Interviewer: The target is a bacterial response regulator, or one domain of it: MAVDDSLITLKKIELLFQELNCEVTYQARTGREAVSAYATVRPDIVSMDISMPDMDGIEATKRIIKIDPKALIIMVTSHGQEQMVMDAIAAGAKGYVLKPVKQEKLQQVVNGIVKKYLSA

The starting binder is a nanobody: QVQLVESGGGVVQAGGSLRLSCAASGSTFPIHFMAWYRQAPGNVRRLVAAIFMESGRTNYEDSVRGRFTISRDNAENTVSLQMNSLKPEDTAIYYCNVFEGPSGDYTGVLSWGQGTQVTVSS

A model of the two together, with the target as the first chain:
């Protein structure tokens, strides 16, 4: 699942995940849409932007973690402030990628998440 | 695969002191920061203190400022939290975390410890 209020960013994220042999099965444009869709979509990984109208990505992360404590959420955002990273971690995020999103950065975080949380 | 070993929790009377320790092992990337969070029953997990491993810069929650001190040992990838003048409201499960990543920006992956109970009795 990819979550961002920008259609251009959602398209870029979709293409980057395809290069990693990952399919984006759902695109949400708000945090509230992402929370509402999570249980039905059952994504392996969520790419979550922080700054969105209606519900921000930190609040959306908190709600998704309440639905599924094992949810694997990567923050993908332009916010690089130390306090924002700490707040995202407290909300339950498992990874953080600072924009602009490049394939090598996304690959490293995705591979780290897969190795740590999806390898049994 | 990074593993976190937390120690130093327990039961102490109000006004007492405890020292928490957390050692990170098995990290394959540089560690950007290590932190302590706490979660009281029925509440969300909140930041207590963080230390950035390269700069040594610290960040504290207002309620612990002046009472708690976070310190680091970069050679051992260990962080400690010295907790002084403990109050009953400091009672919580204390979680260590580590944020590691391959670059100088905040791109990376985090790991949490299992938590250690701190109980402050009056």
């Amino acid at each position: 699942m990819a979550v961002d209020d920008s259609l251009i960013t959602l398209k870029k994220i979709e293409l980057l995940f395809q290069e990693l042999n990952c399919e984006v099965t759902y695109q949400a444009r708000t945090g509230r849409e992402a929370v509402s869709a999570y249980a039905t979509v059952r994504p392996d990984i969520v790419s979550m932007d922080i700054s969105m109208p209606d519900m921000d990505g930190i609040e959306a992360t908190k709600r998704i973690i309440k639905i599924d404590p094992k949810a694997l959420i990567i923050m993908v955002t332009s916010h690089g402030q130390e306090q924002m990273v700490m707040d995202a971690i407290a909300a339950g995020a498992k990874g953080y990628v600072l924009k602009p999103v490049k394939q090598e950065k996304l690959q490293q975080v995705v591979n780290g998440i897969v190795k740590k949380y999806l390898s049994a | 695969q990074v593993q976190l070993v937390e120690s130093g929790g327990g039961v102490v009377q109000a006004g007492g002191s405890l020292r928490l320790s957390c050692a990170a092992s098995g990290s394959t990337f540089p560690i950007h920061f290590m932190a302590w969070y706490r979660q009281a029953p029925g509440n969300v997990r909140r930041l207590v203190a963080a230390i950035f491993m390269e700069s040594g810069r610290t960040n504290y929650e207002d309620s612990v400022r002046g009472r708690f001190t976070i310190s680091r040992d970069n050679a051992e990838n260990t962080v400690s939290l010295q907790m002084n003048s403990l109050k009953p409201e400091d009672t919580a499960i204390y979680y260590c975390n580590v944020f590691e990543g391959p670059s100088g920006d905040y791109t990376g992956v985090l790991s949490w410890g299992q938590g250690t109970q701190v109980t402050v009795s009056s």

How does it sit?

Designer: All binding effects here come from structure prediction, not laboratory testing. Numbering is sequential along each chain, with no antibody scheme. CDR3 runs beside a target strand, hydrogen bonding to the backbone of target K94, Y96 and L98. Binder F33, Y37 and F52 cover the neighboring target helix around M86 and I89.

Interviewer: What does F33->K do in CDR1?

Designer: It is expected to reduce affinity. Phenylalanine covers target V85, M86 and I89, a nonpolar patch that probably suits a charge poorly. The lysine variant has no reliable pose, so its contacts are unknown.

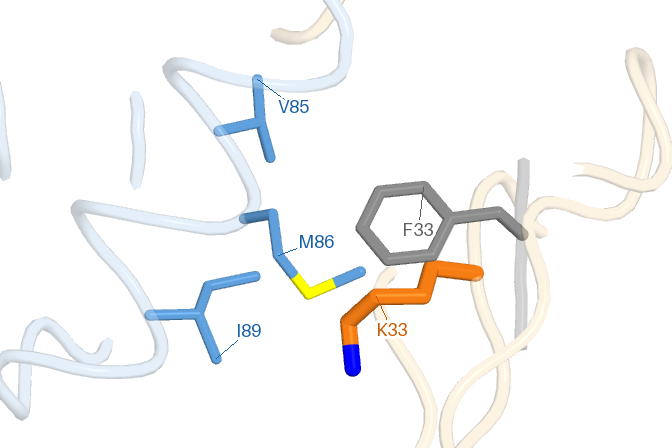
F33->K, with the old side chain gray, the new one orange and target V85, M86 and I89 blue. Dashes in these pictures mark polar contacts in a single prediction; the text goes by what most predictions agree on, which may be fewer bonds.

Interviewer: And T107->D in CDR3?

Designer: Predicted affinity falls. Threonine rests against target V97 and K105 and hydrogen bonds to the L98 backbone. Aspartate may be unable to do both jobs, though its placement is too uncertain to tell.

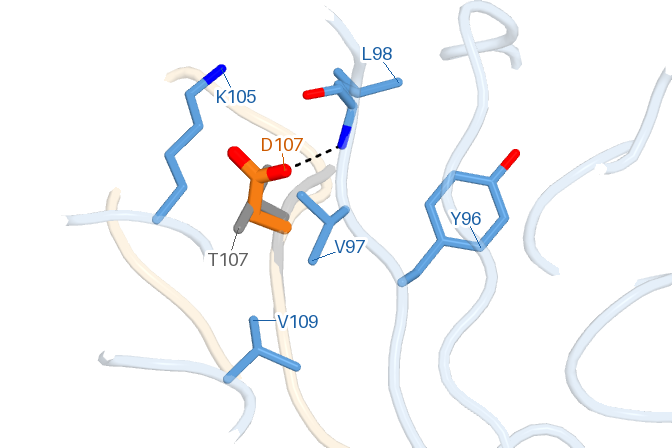
T107->D beside target Y96, V97, L98, K105 and V109.

Interviewer: What about P102->N, in the same loop?

Designer: Expected affinity hardly moves, so the starting design stays the incumbent. Proline touches target Q108, while asparagine finds no lasting partner, and binder L47 leaves target M86. Neither contact seems essential.

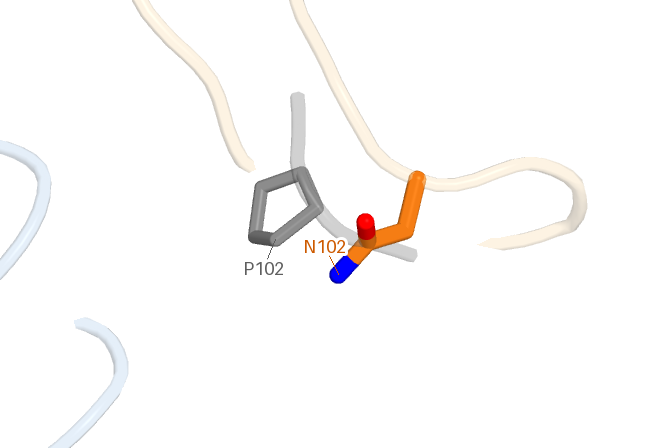
P102->N, with the old binder overlaid on the new pose.

Interviewer: How does the binder's V109->L fare?

Designer: This CDR3 swap is expected to enhance affinity, and it becomes the incumbent. Both side chains meet target V109 and G112, but the longer leucine may fill that space better. Binder L110 also gains contact with target G95.

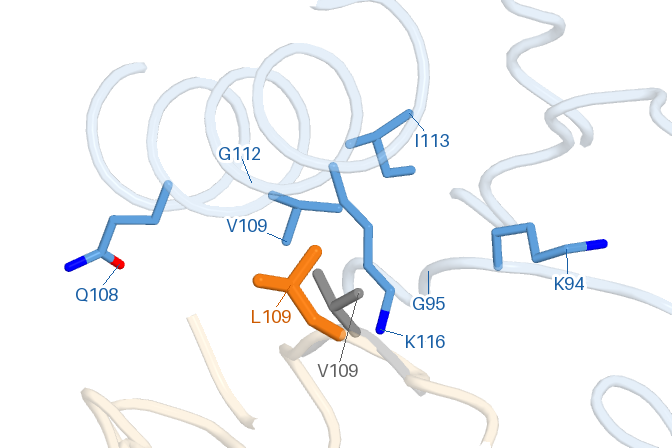
V109->L among target residues including V109, G112 and I113.

Interviewer: Next door, L110->V?

Designer: A large gain in affinity is predicted, so it is carried forward with L109. Valine gives up target A93 and G95 but keeps I89 and K94, including the K94 backbone hydrogen bond. Binder L109 now reaches target I113, suggesting that a smaller neighbor lets it settle in.

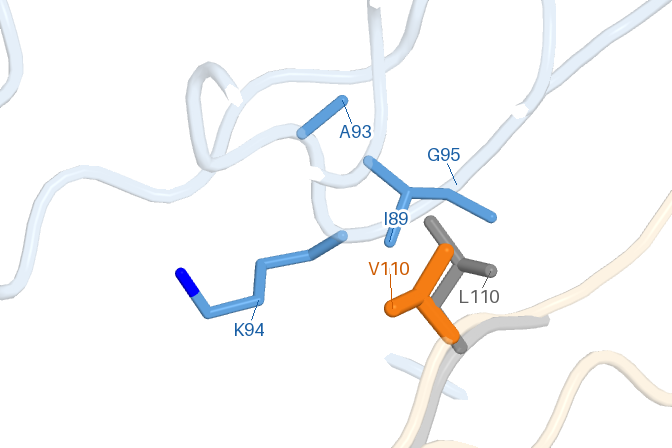
L110->V with target I89, A93, K94 and G95.

Interviewer: What happens with R57->N in CDR2?

Designer: The swap is expected to reduce affinity. Arginine forms a salt bridge with target E82, which the shorter, neutral asparagine scarcely reaches. Losing that charge pair is the likely cost.

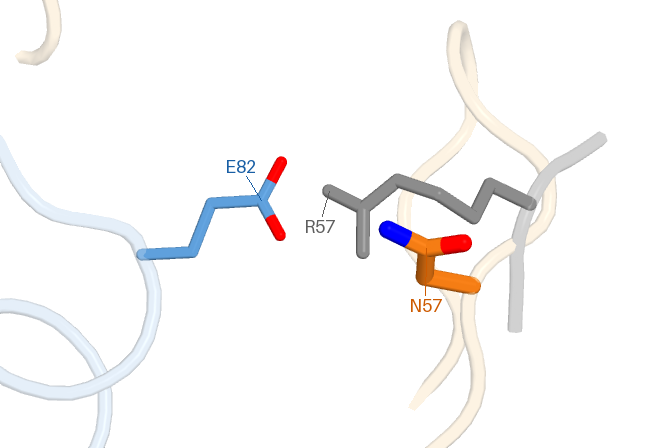
R57->N near target E82.

Interviewer: And T107->L?

Designer: Predicted affinity drops sharply. Leucine keeps target V97 and K105 and adds V109, but lacks the hydroxyl that bonds to the L98 backbone. Elsewhere, binder L47 gains target M86 and binder P102 loses target Q108. Together with aspartate, this suggests the site favors a small, neutral hydrogen bonding group.

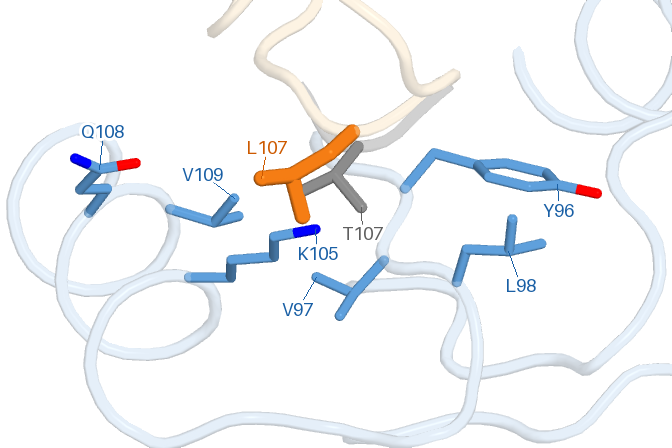
T107->L among target residues including V97, L98, K105 and V109.

Interviewer: What of F52->L in CDR2?

Designer: Affinity is expected to stay about level, and the incumbent stands. Phenylalanine lies against target E82 and M86, leucine against E82 alone, so this contact with M86 appears dispensable.

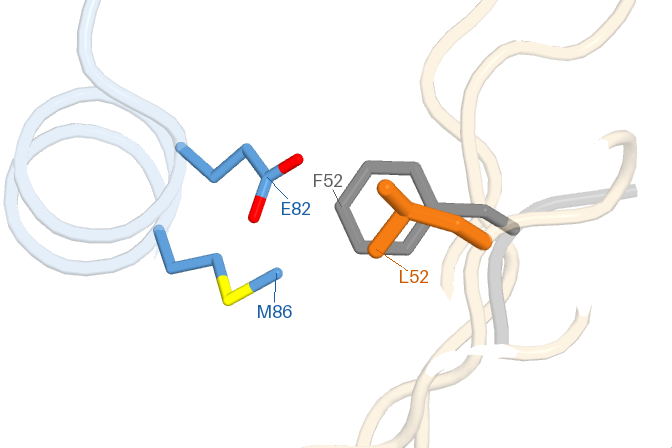
F52->L beside target E82 and M86.

Interviewer: How about F33->H?

Designer: Reduced affinity is the prediction. Histidine only grazes target V85, M86 and I89, where phenylalanine sits snugly, and binder P102 loses target Q108. A smaller, more polar ring seems a poorer cover for this patch.

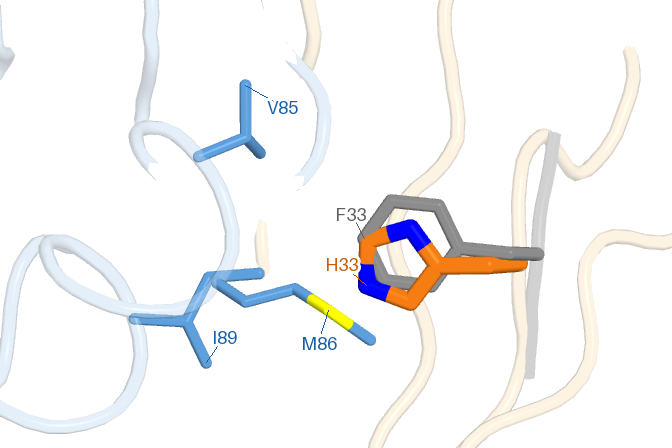
F33->H facing target V85, M86 and I89.

Interviewer: And V110->E?

Designer: That is expected to reduce affinity greatly. Glutamate retains valine's contacts and adds hydrogen bonds to target Y117 and, through its backbone, K116, while binder Q1 loses its bond to the target K115 backbone. Those contacts hardly explain the drop. Placing a charge against nonpolar target I89 may be the cost.

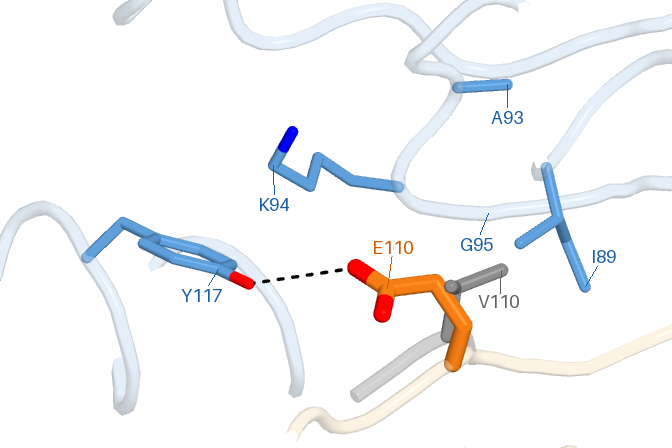
V110->E with target I89, A93, K94, G95 and Y117.

Interviewer: What does Y106->G do in CDR3?

Designer: It leaves predicted affinity much the same and is not kept. Tyrosine lies across target G80, E82 and V85, whereas glycine merely brushes V85 and Y96. The contacts don't explain why losing a whole ring matters so little.

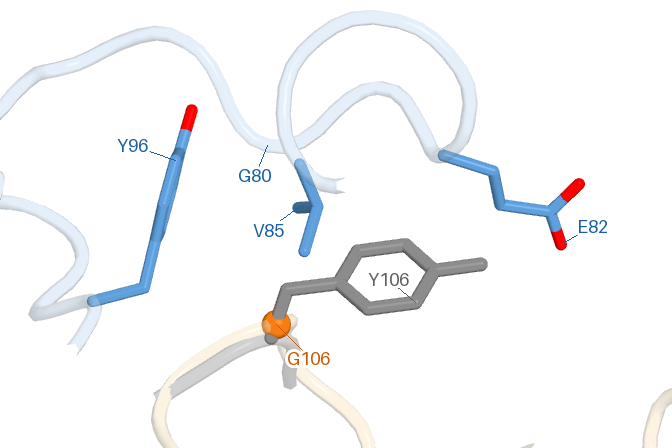
Y106->G near target G80, E82, V85 and Y96.

Interviewer: And G108->W, further along?

Designer: A steep loss of affinity is expected. Glycine pairs its backbone with that of target Y96; tryptophan loses this hydrogen bond and leans on target V109. Contacts shift elsewhere too, with binder Y37 leaving target I89 and binder L109 meeting target Y117. The bulk probably disrupts the close strand pairing.

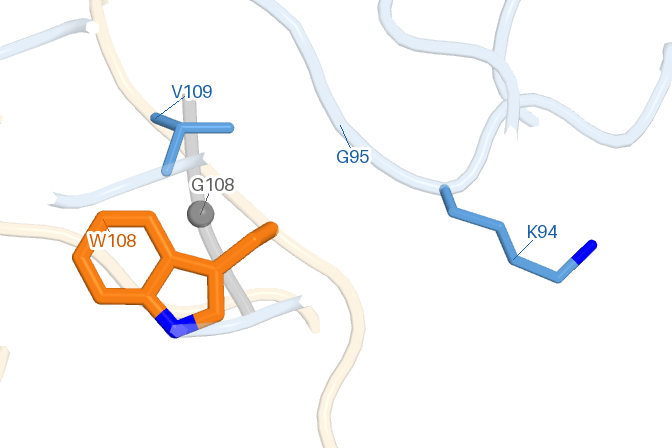
G108->W with target K94, G95 and V109, the old binder overlaid on the new pose.

Interviewer: At the base of CDR3, what about N97->W?

Designer: It is expected to reduce affinity substantially. Asparagine only skims target I89. Tryptophan presses against it, but binder W112 loses its own contact there, and binder Q1 loses its bond to target K115. The new ring may crowd its neighbors.

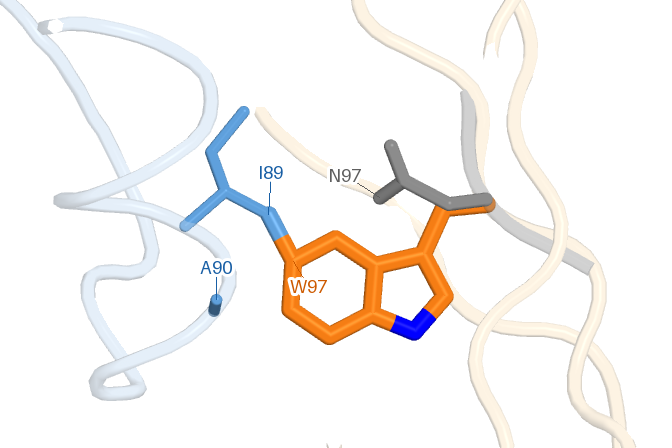
N97->W beside target I89 and A90.

Interviewer: How does F29->Y fare in CDR1?

Designer: No real change in affinity is predicted, so phenylalanine stays. Either ring rests on target Q108, and the added hydroxyl appears to offer little.

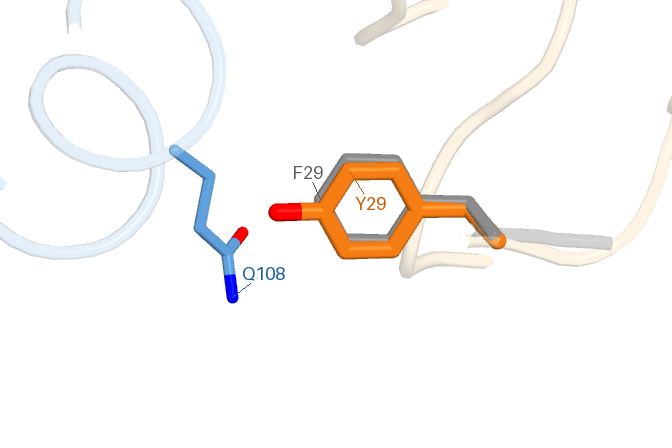
F29->Y next to target Q108.

Interviewer: And N97->V?

Designer: This variant is expected to enhance affinity and takes over as the incumbent. Valine, like asparagine, hardly reaches target I89. Binder L47 gains target M86 and binder N59 bonds to target E82, while binder F99 loses target V85 and I89. The benefit may be indirect, with a compact nonpolar residue suiting a spot too tight for tryptophan.

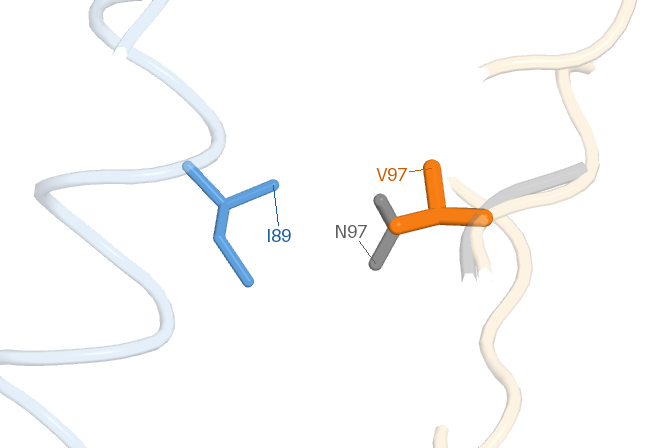
N97->V near target I89.

Interviewer: What about F33->I?

Designer: Expected affinity declines. Isoleucine holds target M86 but lets go of V85 and I89. Binder F52 also loses target M86, and binder N59 its bond to target E82. Taken with lysine and histidine, this suggests the patch needs a side chain both broad and nonpolar.

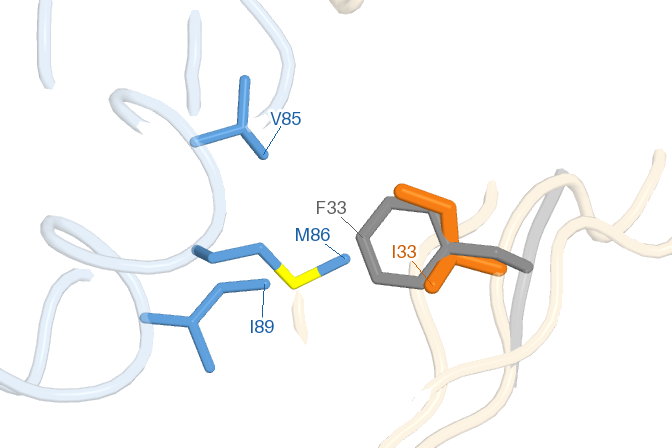
F33->I facing target V85, M86 and I89.

Interviewer: Which design is best overall?

Designer: The one carrying N97->V + V109->L + L110->V, which together are expected to enhance affinity greatly over the start. Its interface is confidently predicted, and its sequence is: QVQLVESGGGVVQAGGSLRLSCAASGSTFPIHFMAWYRQAPGNVRRLVAAIFMESGRTNYEDSVRGRFTISRDNAENTVSLQMNSLKPEDTAIYYCVVFEGPSGDYTGLVSWGQGTQVTVSS

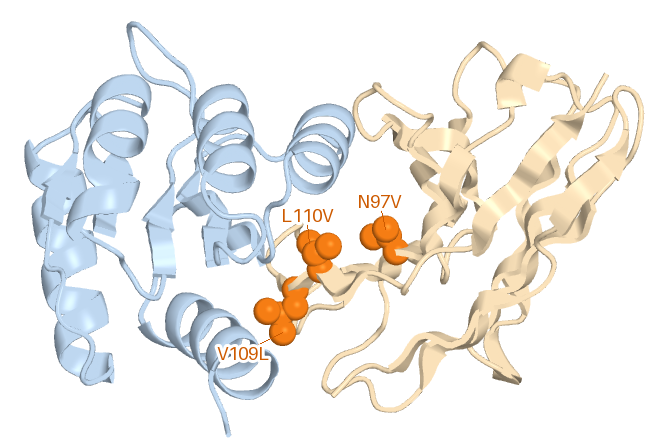
The final complex, with the target pale blue, the binder pale orange and the changed side chains as orange spheres.

Interviewer: So what does this target want from a binder?

Designer: The predictions favor a CDR3 fitted closely to the target strand. Binder T107 offers a hydroxyl to the target L98 backbone, tiny G108 pairs with target Y96, and compact V110 pairs with target K94. Between those two, leucine at binder position 109 covers target V109, G112 and I113.

Along the other helix, they favor a broad nonpolar ring at binder position 33 over target V85, M86 and I89, a long positive side chain at 57 facing target E82, and a small nonpolar residue at 97. Binder positions 29, 52, 102 and 106 each tolerate the one swap tried.

They disfavor the charged residues tried at binder positions 33, 107 and 110, large rings at 97 and 108, and trading a hydrogen bond to the target backbone for extra packing.